The target is a protein from Gammaproteobacteria annotated as "MetA-pathway of phenol degradation".

Target sequence: MRKTALYSAIVVAGVSVSSGALASEWKYTLGTDISSGDYGDSAETEIVSTPFTASYSPSDKWTFKASMPFVQIEGPGGVVPGGDGGVVVGRGNGNGLGNGGQQTQETEIYSESGLGDLWLTGTYSLEPVAERWFFDLSAKYKVPTADEEKGLGTGEADYSLQAEVFTVAGNFTPFATVARKFKGDLPESEIKDVWYMSVGSGYTLTENNSVGLSLDYQQATTDTSDPSTELFGYFNHKLNNQWSAMAYAYMGLADGSPDQGFGFQLSYRPGN

Starting nanobody, numbered sequentially along the chain: EVQLVESGGGLVQAGGSLRLSCVASGIGASLDFMAWYRQPPGNERDWVATIYKSFTTYADSVKGRFTVSRDNAKNTLYLQMNSLEPEDTATYYCWDAFLNIWGQGTLVTVSS

A model of the two together, with the target as the first chain:
Amino acid sequence: MRKTALYSAIVVAGVSVSSGALASEWKYTLGTDISSGDYGDSAETEIVSTPFTASYSPSDKWTFKASMPFVQIEGPGGVVPGGDGGVVVGRGNGNGLGNGGQQTQETEIYSESGLGDLWLTGTYSLEPVAERWFFDLSAKYKVPTADEEKGLGTGEADYSLQAEVFTVAGNFTPFATVARKFKGDLPESEIKDVWYMSVGSGYTLTENNSVGLSLDYQQATTDTSDPSTELFGYFNHKLNNQWSAMAYAYMGLADGSPDQGFGFQLSYRPGN
Amino acid sequence: EVQLVESGGGLVQAGGSLRLSCVASGIGASLDFMAWYRQPPGNERDWVATIYKSFTTYADSVKGRFTVSRDNAKNTLYLQMNSLEPEDTATYYCWDAFLNIWGQGTLVTVSS
Repeated sequence: MRKTALYSAIVVAGVSVSSGALASEWKYTLGTDISSGDYGDSAETEIVSTPFTASYSPSDKWTFKASMPFVQIEGPGGVVPGGDGGVVVGRGNGNGLGNGGQQTQETEIYSESGLGDLWLTGTYSLEPVAERWFFDLSAKYKVPTADEEKGLGTGEADYSLQAEVFTVAGNFTPFATVARKFKGDLPESEIKDVWYMSVGSGYTLTENNSVGLSLDYQQATTDTSDPSTELFGYFNHKLNNQWSAMAYAYMGLADGSPDQGFGFQLSYRPGN
Repeated sequence: EVQLVESGGGLVQAGGSLRLSCVASGIGASLDFMAWYRQPPGNERDWVATIYKSFTTYADSVKGRFTVSRDNAKNTLYLQMNSLEPEDTATYYCWDAFLNIWGQGTLVTVSS
């Protein structure tokens, strides 16, 4: 039995404050995410992802994002970044798709790097319900730009539909997310469409500082892997009206070997 | 330190109009998610209106008479109050929902 898929998080903080102006707004984010875990093996897979994200809000209702990571992966193989905070385990079985039909018993550590998959996101903000419940609907699309032969991506397009809700209760900002993720299939890979869920809350410490915590769940991406459950924690710091920073960490809660990671993001909003 | 300062309160006759201002100052102020509340004499604080992004919502008792708006260049939230009634008499507060901070309030008295 193989262990859970490791999240390779390109974390998009849902609690960042944006201007409510009627004019368009750009936001740019540079981040890094370092994660590690095993998958029932004794060797660890380490993934370092360094995404650059551009966000454009032509109105208060619409936000569009494009994100392109530079990815570095090191490990025994059989793990490919999924690009949406996860990995695909069991890729490259004996059917010839990963290894050209070869059977090998070598346990090798490989290292690859390169540009990852391009992610495109559109988000629509709904009118608040009962003056206190705020909903966002999103569609995400993965353009398979990563070098599949290097194991930096699956070579398939993915997309997802997501709904997020939040409210405010004193210093708390409780939130929940649900998504249906549609993974591109190869006939021999058995990659599944999955449900994703997250529940958590932010907490305002000061006018410039906030923290948050969430519990994240994703169904298994293959018949031979387990669902993923992770605890995610973050700290946001507003430097000024243009610059903000976020630090975060997460750990797997599923049985077997723990998965863990941390990251940092720096965001810039040109203008005021 | 972010501070919210309301102004524009005063005495007005029933049927009149008044415009309240809430000026936000300090690093961190954004006005993205703001609300107006009011506290009538001897009563609990009541919600009046909310603005989040371009979405506005109003309490039933003020719908059609009050309008919330924002001027980001001046870092100012407004409450335009028309067709005022004596039951609108209250101290009016602005609130930044994300920061959970309040202004000190401005008194509105509507005489019959």

Every structure and effect on binding described here is a computational prediction, not a measurement.

## Round 1: D32H+N100S

With D32H+N100S in place, the binder is predicted to fall far below the starting design, which remains the baseline. Originally, binder Asp32 rests against target Val17 and Ser18, while binder Asn100 touches target Gly170 and hydrogen-bonds to Asn171. The variant cannot be placed reliably on the target, so its contacts are unknown, and neither change can be blamed alone.

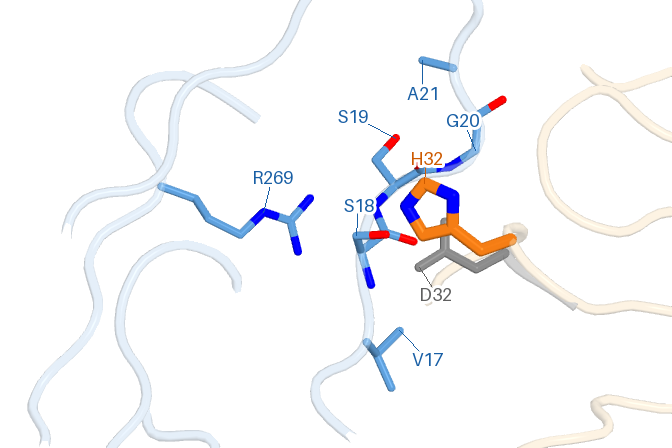
D32H, laid onto the earlier pose near target Val17 to Ala21, with the old side chain gray, the new one orange and target residues blue. Each close-up shows one of several predicted models, with close polar atoms joined by dashes; some don't hold up in repeat predictions, and the text doesn't count them.

## Round 2: A97Y

For A97Y, the predicted effect on binding is negligible, and the baseline stands. Binder Ala97 only grazes target Val168 and Gly170, and tyrosine does the same. The larger ring apparently finds no extra surface to cover here.

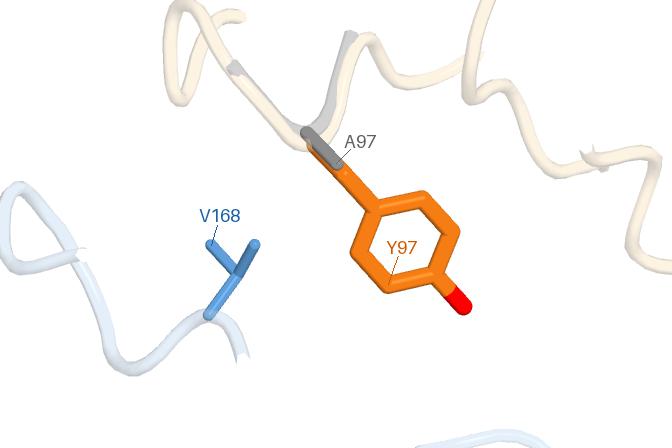
A97Y beside target Val168.

## Round 3: G28A+F55D

What G28A+F55D does to predicted binding is weaken it sharply, so the pair is dropped. In the baseline, the backbone of binder Gly28 hydrogen-bonds to target Lys238, and binder Phe55 lies against target Lys61 and Ser125 to Pro128. No dependable complex emerges for the variant. Trading a broad ring for a short, charged side chain plausibly removes useful packing, although G28A may also contribute.

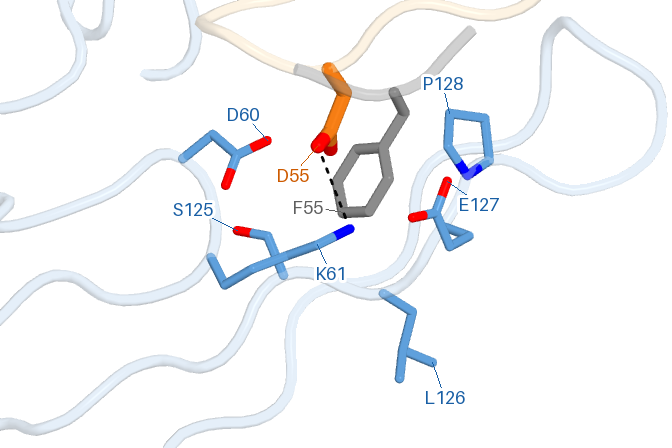
F55D near target Asp60, Lys61 and Ser125 to Pro128.

## Round 4: K53R

Against the target, the K53R form is expected to perform on a par with the baseline, and Lys53 stays. Both lysine and arginine touch target Asp60 and hydrogen-bond to Ser125. Arginine adds a bond to the backbone of target Asp60 without evident benefit, suggesting that either long, positive side chain serves.

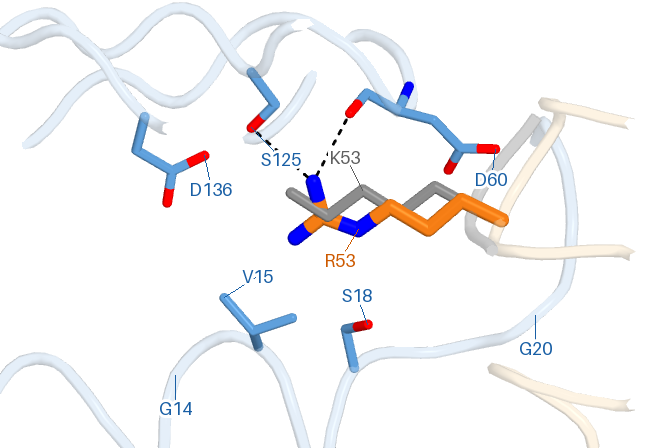
K53R with target Asp60, Ser125 and Asp136.

## Round 5: N100L

N100L yields a binder predicted to grip far less firmly than the baseline, and it is discarded. Leucine is close to asparagine in size, but its side chain cannot reproduce the hydrogen bond from binder Asn100 to target Asn171. The variant has no trustworthy placement to inspect. Since serine here was also part of a large predicted loss, both the amide's polarity and its reach may matter.

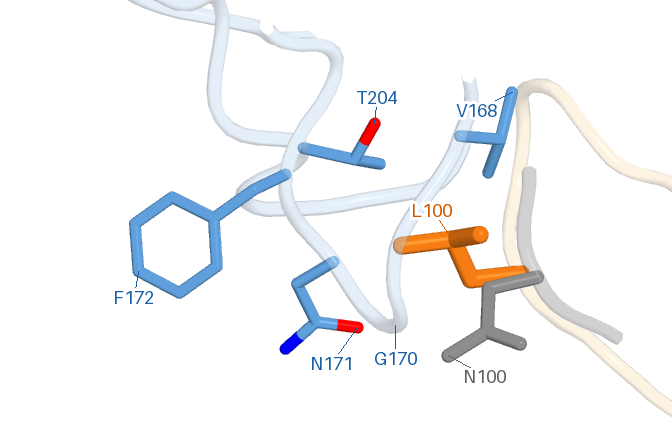
N100L beside target Gly170, Asn171 and Phe172.

## Round 6: D32E+T57I

D32E+T57I leaves the binder's modelled hold tighter, and this design becomes the baseline. Binder Glu32 keeps aspartate's charge but reaches one carbon farther, giving up target Val17 while still touching Ser18 and now bonding to its backbone. Binder Thr57 only brushed target Glu131, whereas Ile57 settles against Pro128, a natural partner for a nonpolar side chain. Binder Thr50 also gains a bond to the backbone of target Glu131. Either change, or both, could account for the gain.

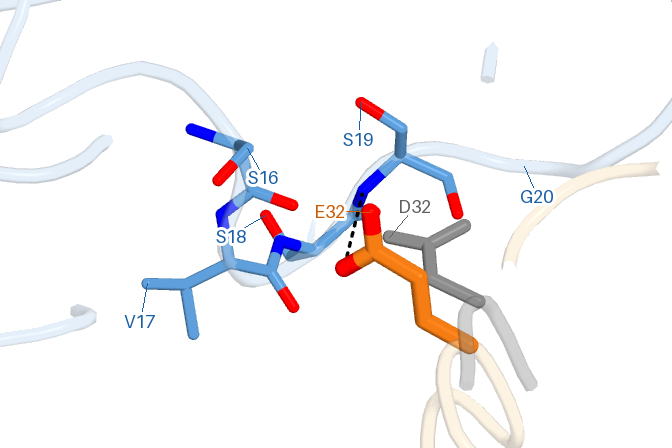
D32E alongside target Ser16 to Gly20.

## Round 7: G28L

With G28L in place, the binder is predicted to outperform the baseline, and the change is carried forward. By this stage, Gly28 in the binder's CDR1 loop scarcely reaches target Lys238. Leucine contacts target Glu207, Asn208, Lys238 and Asn240. Even polar residues offer carbon atoms to rest against, so filling this space probably explains the improvement.

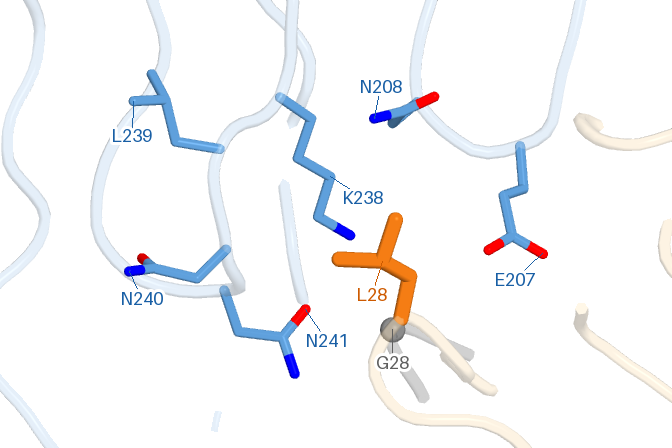
G28L among target Glu207, Asn208, Lys238 and Asn240.

## Round 8: A97Y

For A97Y on this baseline, the computed effect is a decrease in binding, so Ala97 stays. Tyrosine now presses against target Val168, which alanine only skims. However, neighboring binder Phe98 loses contact with target Phe166 and Val168, and binder Thr50 loses its bond to target Glu131. The new contact seems to cost more than it brings.

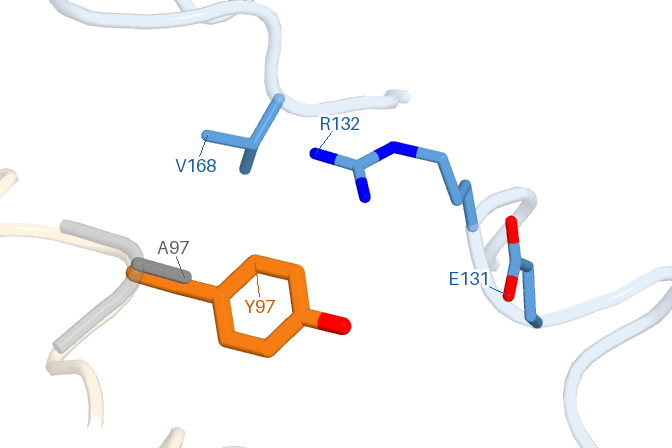
A97Y near target Glu131, Arg132 and Val168.

## Round 9: F55D+F98E

F55D+F98E greatly weakens predicted binding, and the baseline is kept. Binder Phe55 normally covers target Lys61, Glu127 and Pro128. Binder Phe98 lies on target Phe166 and Val168, with its backbone bonded to Thr204. The variant's position is too uncertain to show new contacts, but carboxylates are costly to bury and are probably poor substitutes for these rings.

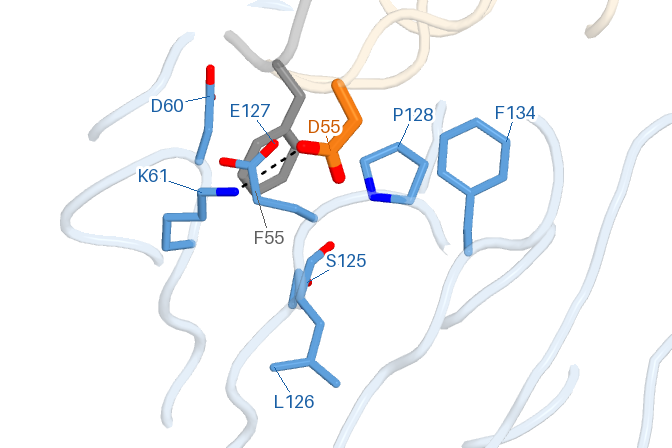
F55D facing target Lys61, Glu127 and Pro128.

## Round 10: F33G+Y52R

The F33G+Y52R form is predicted to perform far worse than the baseline and is set aside. Binder Phe33 meets target Arg132, Phe134 and Val168, while binder Tyr52 meets target Phe134 and Phe166. Glycine removes one ring, and arginine replaces the other with a charge. That likely suits this largely hydrophobic patch poorly, though no reliable complex is available and the two effects cannot be separated.

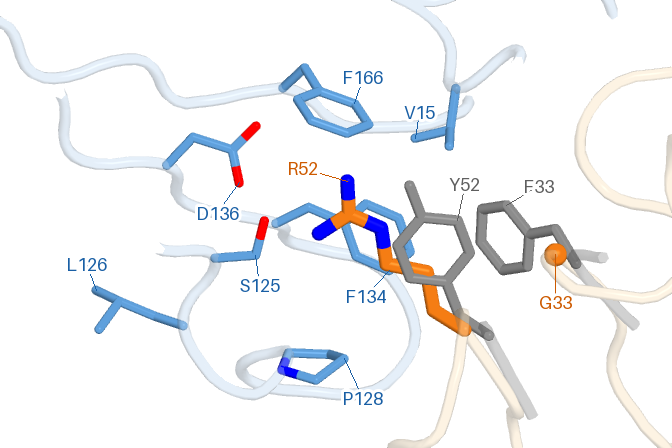
F33G+Y52R near target Pro128, Phe134 and Phe166.

## Round 11: S54G+F55W

S54G+F55W yields a binder expected to grip more firmly, making it the new baseline. Binder Trp55 retains phenylalanine's contacts, adds target Leu126, and hydrogen-bonds to the backbone of Ser125 and Leu126. Its larger ring offers both more surface and a hydrogen-bond donor. Binder Gly54 surrenders serine's bonds to target Asp60, but may give the CDR2 loop freedom to seat the tryptophan.

Other contacts shift too: binder Phe33 gains target Phe166, for example, while binder Phe98 loses target Val168. The credit belongs to the pair.

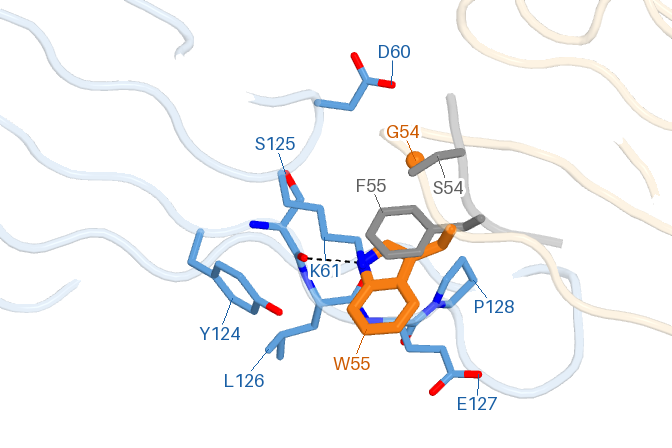
S54G+F55W with target Asp60, Lys61 and Tyr124 to Pro128.

## Round 12: L28A+G54N

L28A+G54N leaves the predicted hold much looser than the baseline's, and neither change is kept. Binder Ala28 touches target Glu207 and bonds through its backbone to Lys238, but lacks leucine's wider packing. Binder Asn54 leans on target Asp60, which glycine hardly reached. Meanwhile, binder Lys53 and Trp55 lose contacts with target Ser125, and binder Phe33 loses target Phe166. Reduced packing, a disturbed CDR2, or both may be responsible.

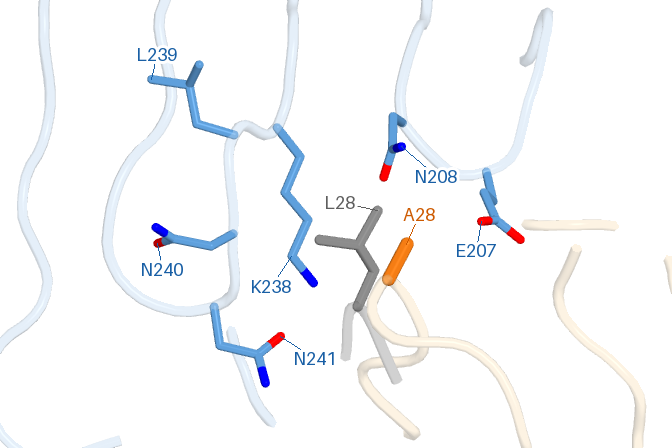
L28A among target Glu207, Asn208, Lys238 and Asn240.

## Round 13: L28S+A97Y

With L28S+A97Y in place, the binder is predicted to surpass the baseline and replaces it. Binder Ser28 still touches target Glu207, and exchanges leucine's other packing for hydrogen bonds to the Glu207 backbone and Asn208. Binder Tyr97, unlike the marginally engaged alanine, lies against target Phe134 and Val168 and bonds to the backbone of Glu131. Binder Ile27 shifts its backbone bond from target Asn241 to Lys238, binder Lys53 gains a bond to target Ser125, and binder Phe98 loses target Phe166.

On its own, A97Y was neutral or harmful in earlier predictions. Its value may depend on Ser28 or the remodelled CDR2, but this round does not isolate it.

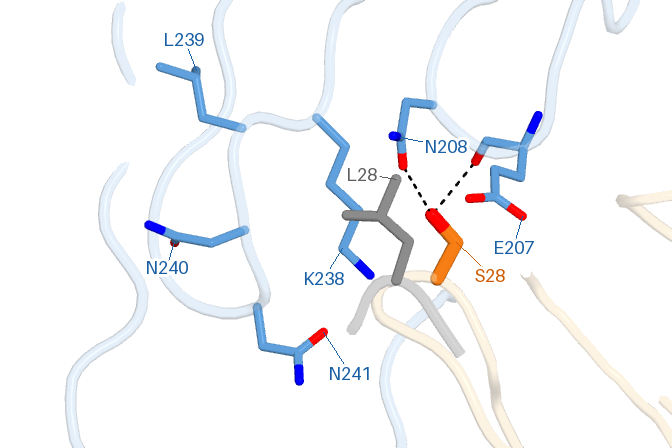
L28S beside target Glu207, Asn208 and Lys238 to Asn241.

## Round 14: S28A+Y97M

For S28A+Y97M, computed binding is about unchanged, and the baseline stays. Binder Ala28 keeps contact with target Glu207 but loses serine's hydrogen bonds. Binder Met97 gives up the bond to target Glu131 while covering Arg132, Phe134 and Val168. New contacts may compensate, including those from binder Thr50 to target Glu131 and Phe134. The lost bonds therefore appear replaceable.

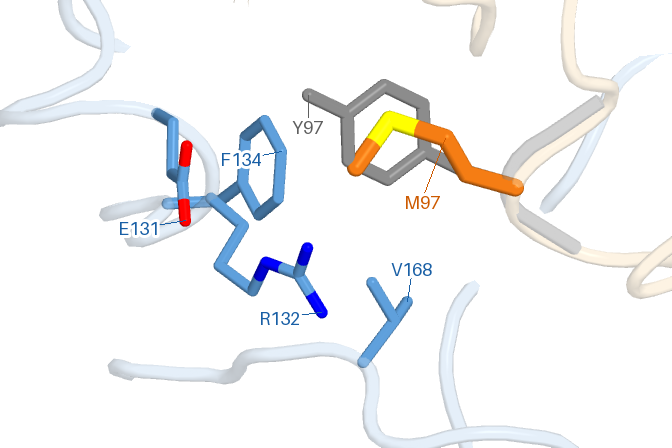
Y97M with target Glu131, Arg132, Phe134 and Val168.

## What the predictions favor

The best design comes from round 13 and carries G28S+D32E+S54G+F55W+T57I+A97Y. It is predicted to bind far better than the starting nanobody, with a confidently modelled interface.

Final sequence: EVQLVESGGGLVQAGGSLRLSCVASGISASLEFMAWYRQPPGNERDWVATIYKGWTIYADSVKGRFTVSRDNAKNTLYLQMNSLEPEDTATYYCWDYFLNIWGQGTLVTVSS

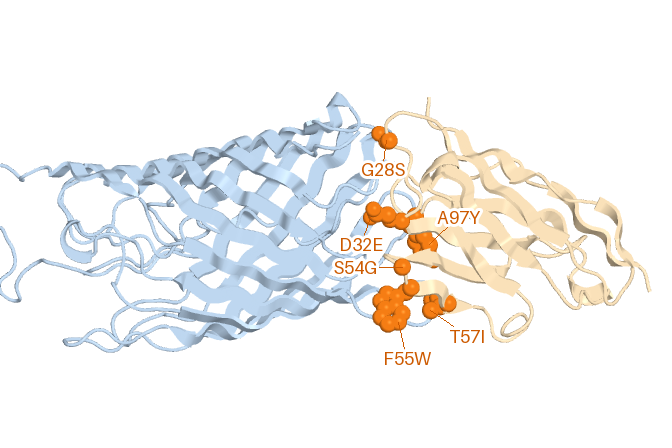
The final complex, with the target pale blue, the binder pale orange and side chains that differ from the start as orange spheres.

The predictions favor aromatic binder residues at 33 and 52 over the target's hydrophobic Phe134, Phe166 and Val168. Tyrosine or methionine at binder position 97 can join them, depending on the surrounding sequence. Along target Ser125 to Pro128, the preferred binder combination is Trp55, flexible Gly54 and nonpolar Ile57, with position 53 accepting lysine or, in the starting design, arginine.

Near target Glu207 and Asn208, binder position 28 has several options: leucine improves on glycine, while serine and alanine work alongside certain other changes. The modelled interface also favors keeping binder Asn100 for its bond to target Asn171, along with binder Phe98 and Glu32, although those two were varied only in pairs.

The clearest change to avoid is leucine at binder position 100. Pairs that replace the binder's rings at 33, 52, 55 or 98 with charged residues or glycine also bring large predicted losses, as do D32H+N100S and L28A+G54N.